# Nanobody variants against bacterial small ribosomal subunit protein bS6

Target, bS6: MRRYETIFILRPNAGEEEINRVIESTSKIILDEKGTIIELAKWGMKKLAYLIKKESLGYYVYCDYAGTPAAVSEIERKFRIDDLVLKYLTIKTANSITEEGIEEAMAAIAAKATALQESEETDDGESDDVENNDDEDAE

Starting nanobody, numbered sequentially along the chain: EVQLVESGGGLVQPGGSLTLSCAASGFTIINTNMAWYRQAPGKKRELVAYIVTDRNTLYMKSVKGRFTISRDNAKNSVYLQMNSLRAEDTAVYYCAADPDGDDRWYWGQGTLVTVSS

The two are predicted to dock like this:
């Protein structure tokens, strides 16, 4: 398994069902090749840095995943033939990743969430060092 | 506005089962990063289960094989099926979501699960 990040940009007039269809098709290719999605982000409608197919806006989707080169090829093949997809980019972020590495990457996402929640939990004056609304637990 | 409301907590004996529910509003849960966390008294909040798609899940080691995270898109709800419960599973359980994938997590108010004989 290798680690990839894929960003794809959908037409601004794509409906929710169409957006989810493209995401689910992408997910299925990854999972059928025994891959794992580490993070999926619907970043939403954004202003493009330049026009793409005469559009000034696009719906951005980000996917961080463990997969095979074959899965990436099939994902990108489907993007190329899908009229909803304005642009896509895939970057290989690691040449290999183990199951333990995948679990660590997914747990790191959870750690970001709990780090914020930990600062809220210590609001009761047991913070050791607080910068604005960010707190750390006692060491 | 994003809201998450947990329910289904309660008192259960060791070895028992419980199903937690999380009703989401203000966003669709389809293809959204969703998770269950728990916090026992005097402990840090910890990840229990994480789901991106129906088949793409992660569990903490101590609950793997006992707990199952799932979603019902029609009800816009996420569930945690907890089986073979142990005293150490006693905690407040929180539903959480990162609907935009920008590490801005939204949290419910929690539901208490007590495992005691």
């Amino acid at each position: 398994m290798r680690r990839y990040e894929t960003i794809f940009i959908l037409r601004p007039n794509a409906g929710e069902e169409e957006i989810n269809r493209v995401i689910e098709s992408t997910s299925k290719i990854i999972l059928d090749e025994k891959g794992t999605i580490i993070e999926l982000a619907k970043w939403g409608m954004k202003k493009l840095a330049y026009l793409i197919k005469k559009e000034s806006l696009g719906y951005y989707v980000y996917c961080d995943y463990a997969g095979t080169p074959a899965a990436v090829s099939e994902i990108e093949r489907k993007f190329r033939i899908d009229d909803l997809v304005l642009k896509y980019l895939t970057i290989k972020t690691a040449n290999s990743i183990t199951e333990e590495g995948i679990e660590e990457a997914m747990a790191a996402i959870a750690a970001k969430a709990t780090a914020l929640q930990e600062s809220e939990e210590t609001d009761d004056g047991e913070s050791d060092d607080v910068e604005n609304n960010d707190d750390e637990d006692a060491e | 506005e994003v809201q998450l409301v947990e329910s289904g907590g309660g008192l259960v004996q060791p070895g028992g089962s419980l199903t937690l529910s999380c009703a989401a509003s203000g966003f669709t849960i389809i293809n959204t990063n969703m998770a269950w966390y728990r916090q026992a008294p005097g402990k840090k909040r910890e990840l229990v289960a994480y789901i991106v798609t129906d088949r793409n899940t992660l569990y903490m080691k101590s609950v793997k094989g006992r707990f199952t995270i799932s979603r019902d898109n029609a009800k816009n709800s996420v569930y945690l099926q907890m089986n073979s419960l142990r005293a150490e599973d006693t905690a407040v359980y929180y539903c959480a979501a990162d609907p935009d994938g920008d590490d801005r997590w939204y949290w419910g108010q929690g539901t208490l699960v007590t495992v005691s004989s």

All structures and binding outcomes here are model predictions, and experiments might show something different.

## The target's strands and the adjoining helix

The first step combines N33Q and D100P, and the variant outperforms the starting design in silico. Binder Gln33 keeps the hydrogen bond that asparagine makes to the backbone of target Leu40, and its longer side chain also lies against Glu39 and Leu40. Binder Pro100 rests on target Lys42, which aspartate only grazes, while neighbouring Gly101 gains a backbone hydrogen bond to that lysine. Either substitution could account for the gain, and both enter the current lead.

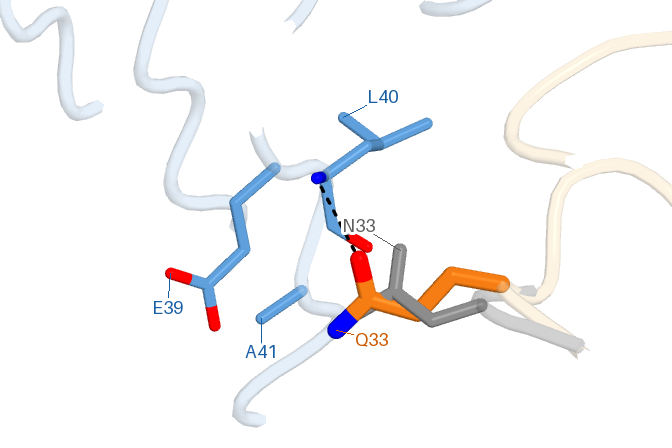
Binder substitution N33Q near target Glu39, Leu40 and Ala41, with the old side chain in gray, the new one in orange and target residues in blue. In every panel, a dashed line is a polar contact in that particular model; only those that persist from model to model count as bonds in the text.

Adding N56S and P100S gives a design that outperforms the current lead by a wide margin and replaces it. In binder CDR2, Ser56 gives up asparagine's contact with target Leu31 but still touches Ile37 and bonds to its backbone. Binder Ser100 hardly engages the target, and the Gly101 bond disappears. Elsewhere, binder Tyr37 gains a hydrogen bond to the backbone of target Ala110, while binder Asn31 loses one to target Glu24. These mixed changes do not readily explain so large a gain.

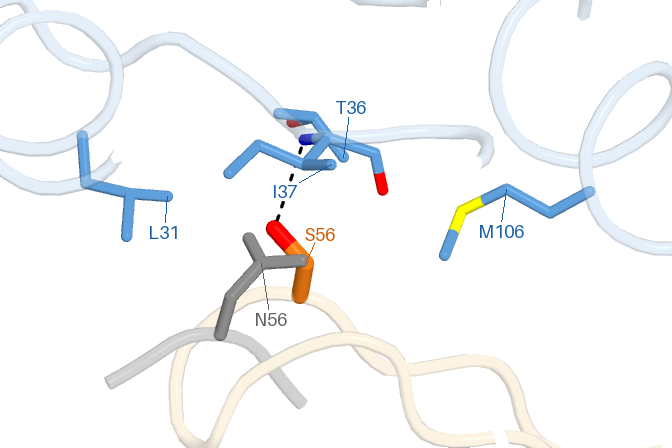
N56S beside target Leu31, Thr36, Ile37 and Met106.

S56R, made alone, underperforms badly in silico. The arginine reaches target Glu99 for a salt bridge and leans on Met106, but abandons Ile37. The salt bridges from binder Arg55 to target Asp32 and from binder Lys64 to target Glu103 are also lost. A long side chain seems to disturb more than it adds here, so Ser56 stays.

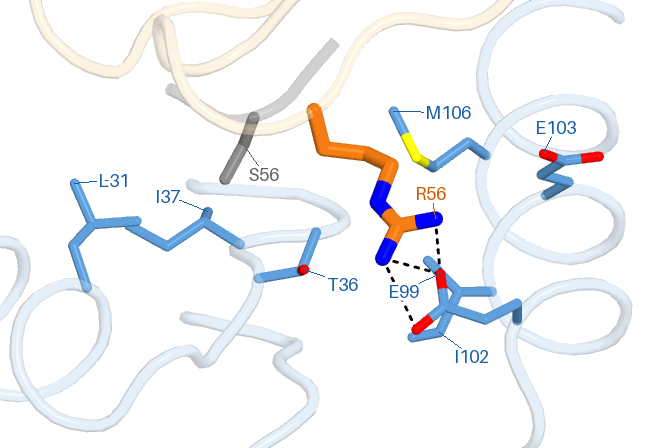
S56R among target residues including Ile37, Glu99, Glu103 and Met106.

With I30R in CDR1, the variant outperforms the current lead. Like isoleucine, binder Arg30 lies against target Asn20 and bonds through its backbone to Lys42, but it adds salt bridges to Glu17 and Glu24 on the target helix. Binder Asn31 also recovers its hydrogen bond to Glu24. A long, positively charged side chain appears to suit this acidic surface, and Arg30 is carried forward.

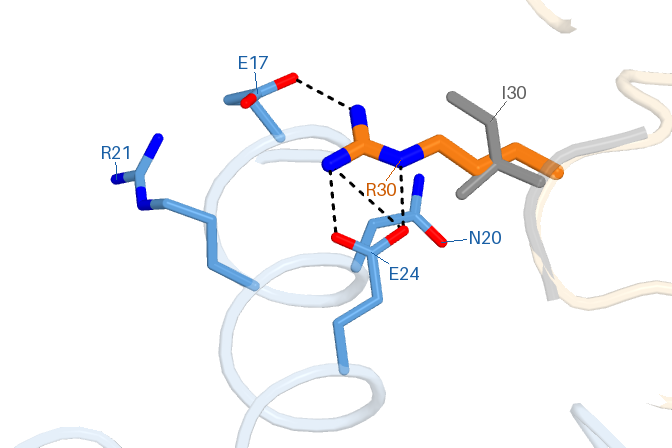
I30R facing target Glu17, Asn20, Arg21 and Glu24.

## CDR1 and its neighbouring loops

The pair T28N and G101Y underperforms by a large margin. Binder Asn28 preserves threonine's hydrogen bond to target Glu16. In CDR3, where glycine makes little contact, Tyr101 settles against target Leu40 and Ala41 and bonds to the Leu40 backbone, while binder Gln33 loses its own bond there. Competition for that backbone is a plausible cost, although neither substitution is tested alone.

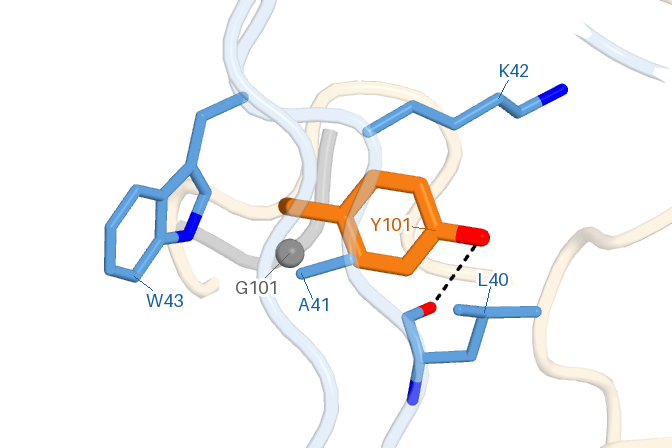
G101Y next to target Leu40, Ala41, Lys42 and Trp43.

T28E together with P99W also strongly underperforms the current lead. The variant cannot be placed reliably on the target, so its contacts are unknown. In the lead, binder Thr28 bonds to target Glu16, and binder Pro99 only brushes target Lys42. Glutamate might be repelled by Glu16, and exchanging a rigid proline for a bulky tryptophan might reshape CDR3.

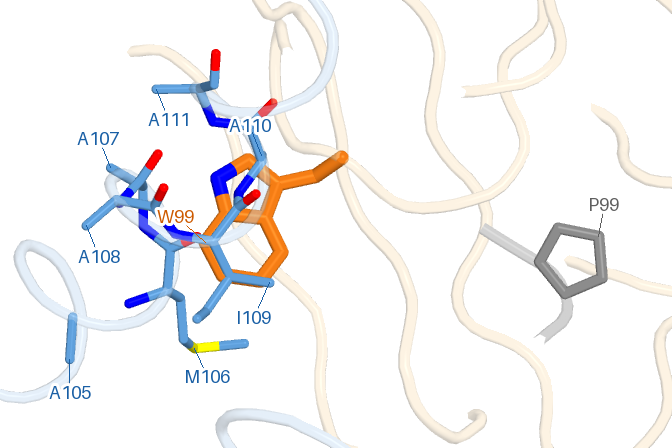
P99W with target residues Ala105 to Ala111, the variant superimposed on the earlier design's pose.

A step combining R30L and Q33N underperforms in silico. Binder Leu30 touches target Asn20 and Glu24 but cannot form arginine's salt bridges, and binder Asn31 loses its hold on Glu24. Binder Asn33 still bonds to the backbone of target Leu40. The loss of charge pairing is a likely contributor, though the shorter side chain at position 33 may also matter.

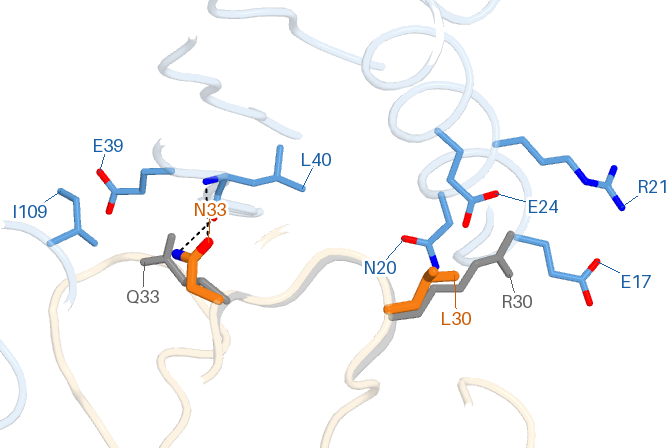
R30L and Q33N near target residues including Glu17, Asn20, Glu24 and Leu40.

When T28Y is paired with S56M, the design underperforms severely, and no dependable binding arrangement emerges. Both substitutions replace a small hydroxyl-bearing residue that makes a hydrogen bond in the lead, Thr28 to target Glu16 and Ser56 to the backbone of target Ile37. Poor tolerance of methionine would agree with the S56R result, but the tyrosine could be responsible too.

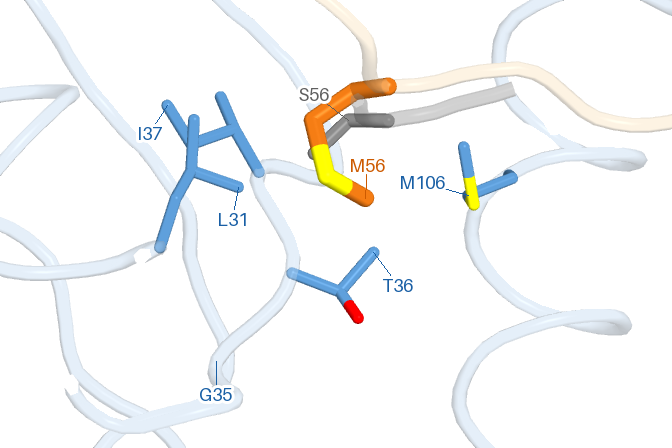
S56M near target Leu31, Thr36, Ile37 and Met106, with the variant overlaid on the earlier design's pose.

The CDR3 substitutions G101D and W105S greatly underperform the current lead, again leaving the binder's placement uncertain. In the lead, binder Trp105 covers target Ala113, a nonpolar contact that serine would struggle to reproduce. Aspartate at binder position 101 would also add negative charge near target Glu39, which already has acidic binder residues close by.

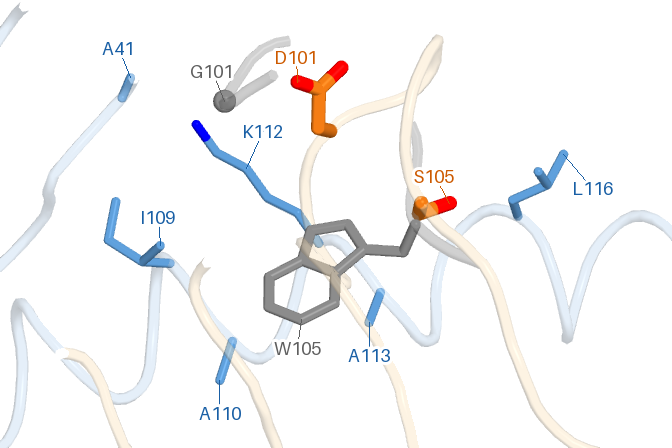
W105S and G101D with target Ala41, Ile109, Lys112 and Ala113, the variant placed in the earlier design's pose.

## The Ile37–Leu40 strand and the acidic helix face

In CDR2, V52I with T53S underperforms by a wide margin. Binder Val52 sits against target Ile37 and Leu40, and isoleucine extends that contact to Ile38 and Glu39. Binder position 53 stays at the fringe of the interface, near target Leu31, with either side chain. The contacts do not explain the decline, although crowding at position 52 is one possibility.

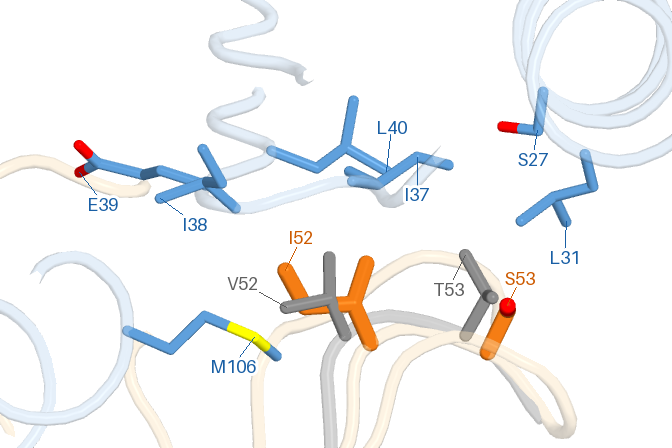
V52I and T53S beside target Leu31 and the strand from Ile37 to Leu40.

The variant carrying T28Q and R30K underperforms in silico. Binder Gln28 touches target Glu16 without threonine's hydrogen bond. Binder Lys30 retains the salt bridge to target Glu24 but loses the bridge to Glu17 and the contact with Asn20. Arginine's broad guanidinium group may span this site better than lysine's amine, though the change at position 28 could share the cost.

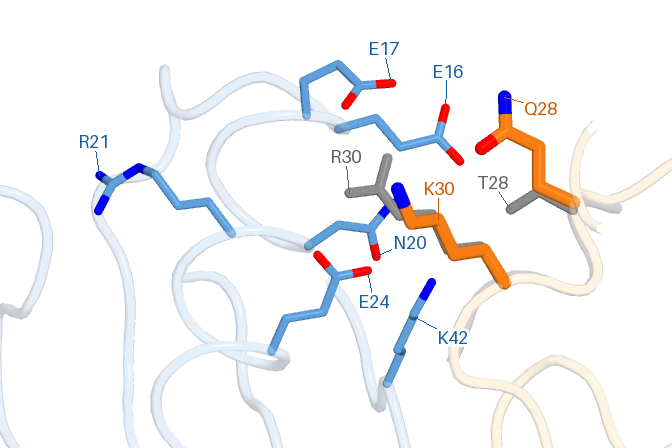
R30K and T28Q near target Glu16, Glu17, Asn20 and Glu24.

Combining R30I with V52I yields a design that heavily underperforms the current lead. Binder Ile30 forfeits the salt bridges to target Glu17 and Glu24, while Ile52 again spreads along the target strand. Binder Asn31 parts from target Glu24, and binder Tyr50 from target Ile109. The earlier single substitution at position 30 suggests that losing arginine explains at least part of this result.

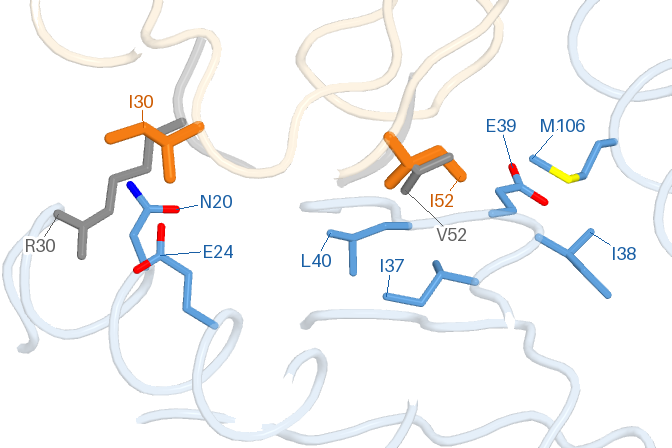
R30I and V52I with target Asn20, Glu24 and Ile37 to Leu40.

Paired instead with D103N, R30I underperforms as well, though by less. The same salt bridges are lost at binder position 30. In CDR3, Asn103 removes a negative charge near target Glu39 and still touches Lys112, but gives up aspartate's salt bridge to that lysine. Any relief from repulsion appears too small to offset the lost charge pairs.

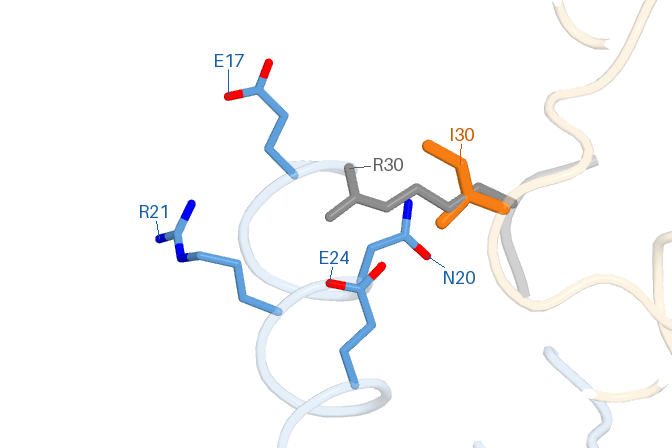
R30I opposite target Glu17, Asn20, Arg21 and Glu24.

N31S plus S56T underperforms sharply. Binder Asn31 hydrogen-bonds to target Asn20 and Glu24 and nestles against Ile23 and Leu40, whereas serine keeps only the Ile23 contact. Binder Thr56 still touches target Ile37 but no longer bonds to its backbone, and binder Arg55 loses its bond to the backbone of target Leu31. Even modest changes in shape seem able to break these polar contacts.

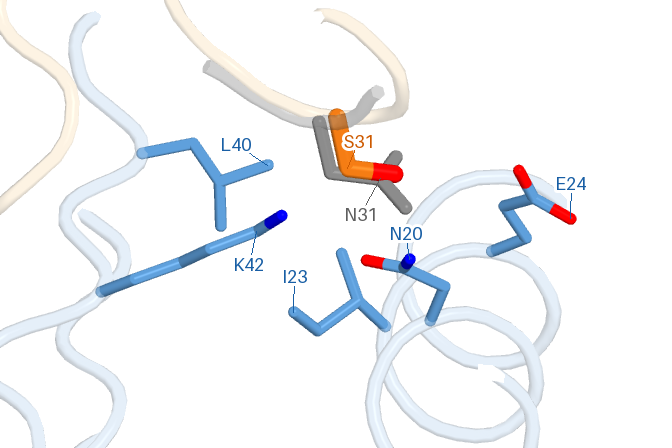
N31S among target Asn20, Ile23, Glu24, Leu40 and Lys42.

## The interface centre and the CDR3 edge

With Q33H and V52W, the design far underperforms the current lead in silico. The binder adopts a different pose, in which Trp52 lies against target Lys87, Tyr88 and Leu89 rather than Ile37 and Leu40. Binder His33 has no stable contact to replace glutamine's bond to the Leu40 backbone. The original site probably cannot accommodate one or both rings.

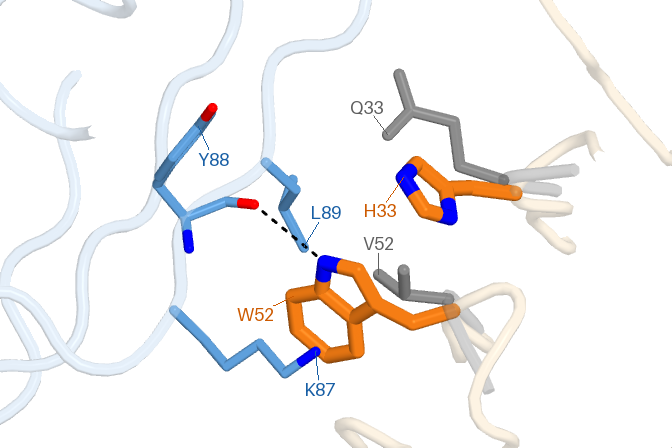
V52W and Q33H with target Lys87, Tyr88 and Leu89, the old binder superimposed on the new pose.

Q33Y and W105Q together also underperform by a large margin, and the predicted complex is too uncertain to interpret. Tyrosine may fit poorly where binder Gln33 meets the backbone of target Leu40. Glutamine at binder position 105 would offer target Ala113 much less nonpolar surface than tryptophan does.

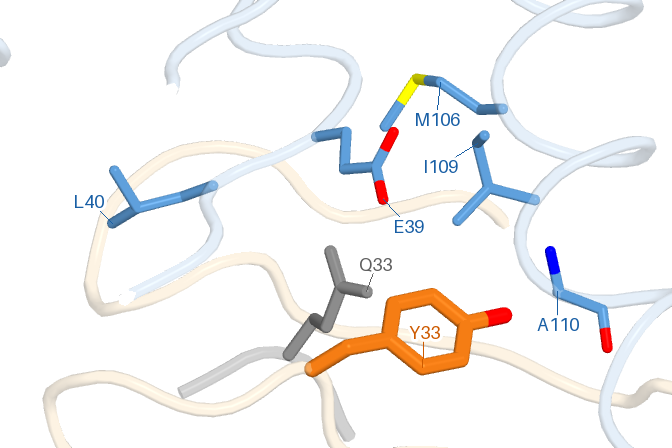
Q33Y near target Glu39, Leu40, Met106 and Ile109, with the variant overlaid on the earlier design's pose.

The single substitution S100T performs on a par with the current lead. Serine and threonine both merely skim target Ala41, Lys42 and Trp43, so the added methyl group seems to have little to gain or disturb. The binder keeps Ser100.

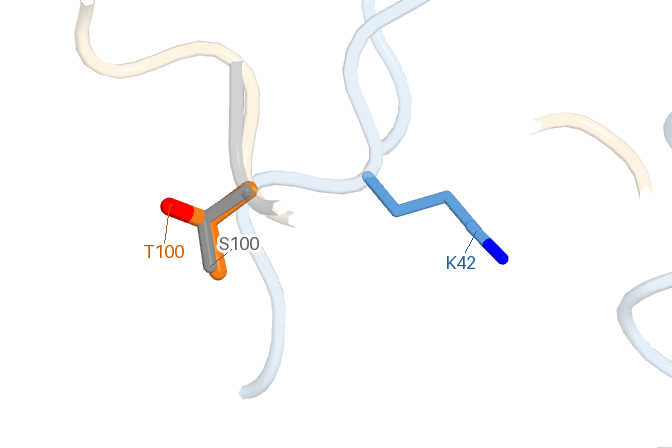
S100T beside target Lys42.

## The interface as a whole

The best design carries I30R, N33Q, N56S and D100S relative to the starting nanobody, which it far outperforms in silico. Its interface is predicted with confidence.

Final sequence: EVQLVESGGGLVQPGGSLTLSCAASGFTIRNTQMAWYRQAPGKKRELVAYIVTDRSTLYMKSVKGRFTISRDNAKNSVYLQMNSLRAEDTAVYYCAADPSGDDRWYWGQGTLVTVSS

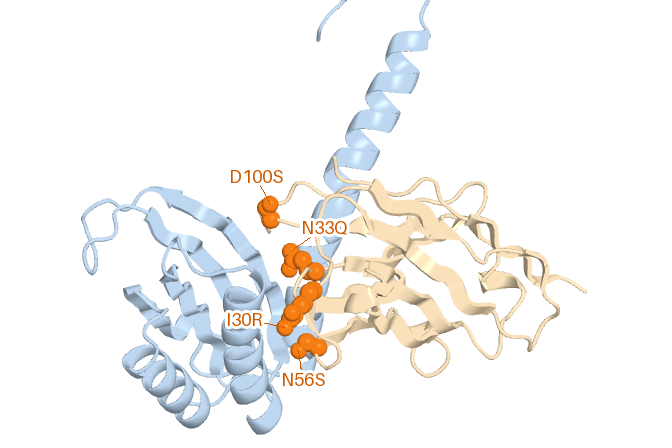
The whole final complex, with the target in pale blue, the binder in pale orange and side chains that differ from the start as orange spheres.

Against the acidic helix of bS6, the predictions favor arginine at binder position 30 to pair with target Glu17 and Glu24. Its neighbours Thr28 and Asn31 supply hydrogen bonds to the same helix. Along the target's Ile37–Leu40 strand, the favored binder bonds to the backbone through Gln33, Tyr50 and a small Ser56, with a compact nonpolar Val52 alongside. Binder Tyr37, Leu47, Leu58, Trp105 and Trp107 provide aromatic and aliphatic cover for the target helix from Glu103 to Thr114. Binder Arg55, Lys64 and Asp103 add salt bridges to target Asp32, Glu103 and Lys112, respectively.

The predictions disfavor losing Arg30, shortening Asn31, enlarging Thr28, Val52 or Ser56, placing rings at position 33, and replacing Pro99, Gly101 or Trp105. Position 100 accepts serine or threonine alike. Only the preferences for arginine over isoleucine at position 30 and serine over arginine at position 56 rest on single substitutions, so the other cautions are less certain.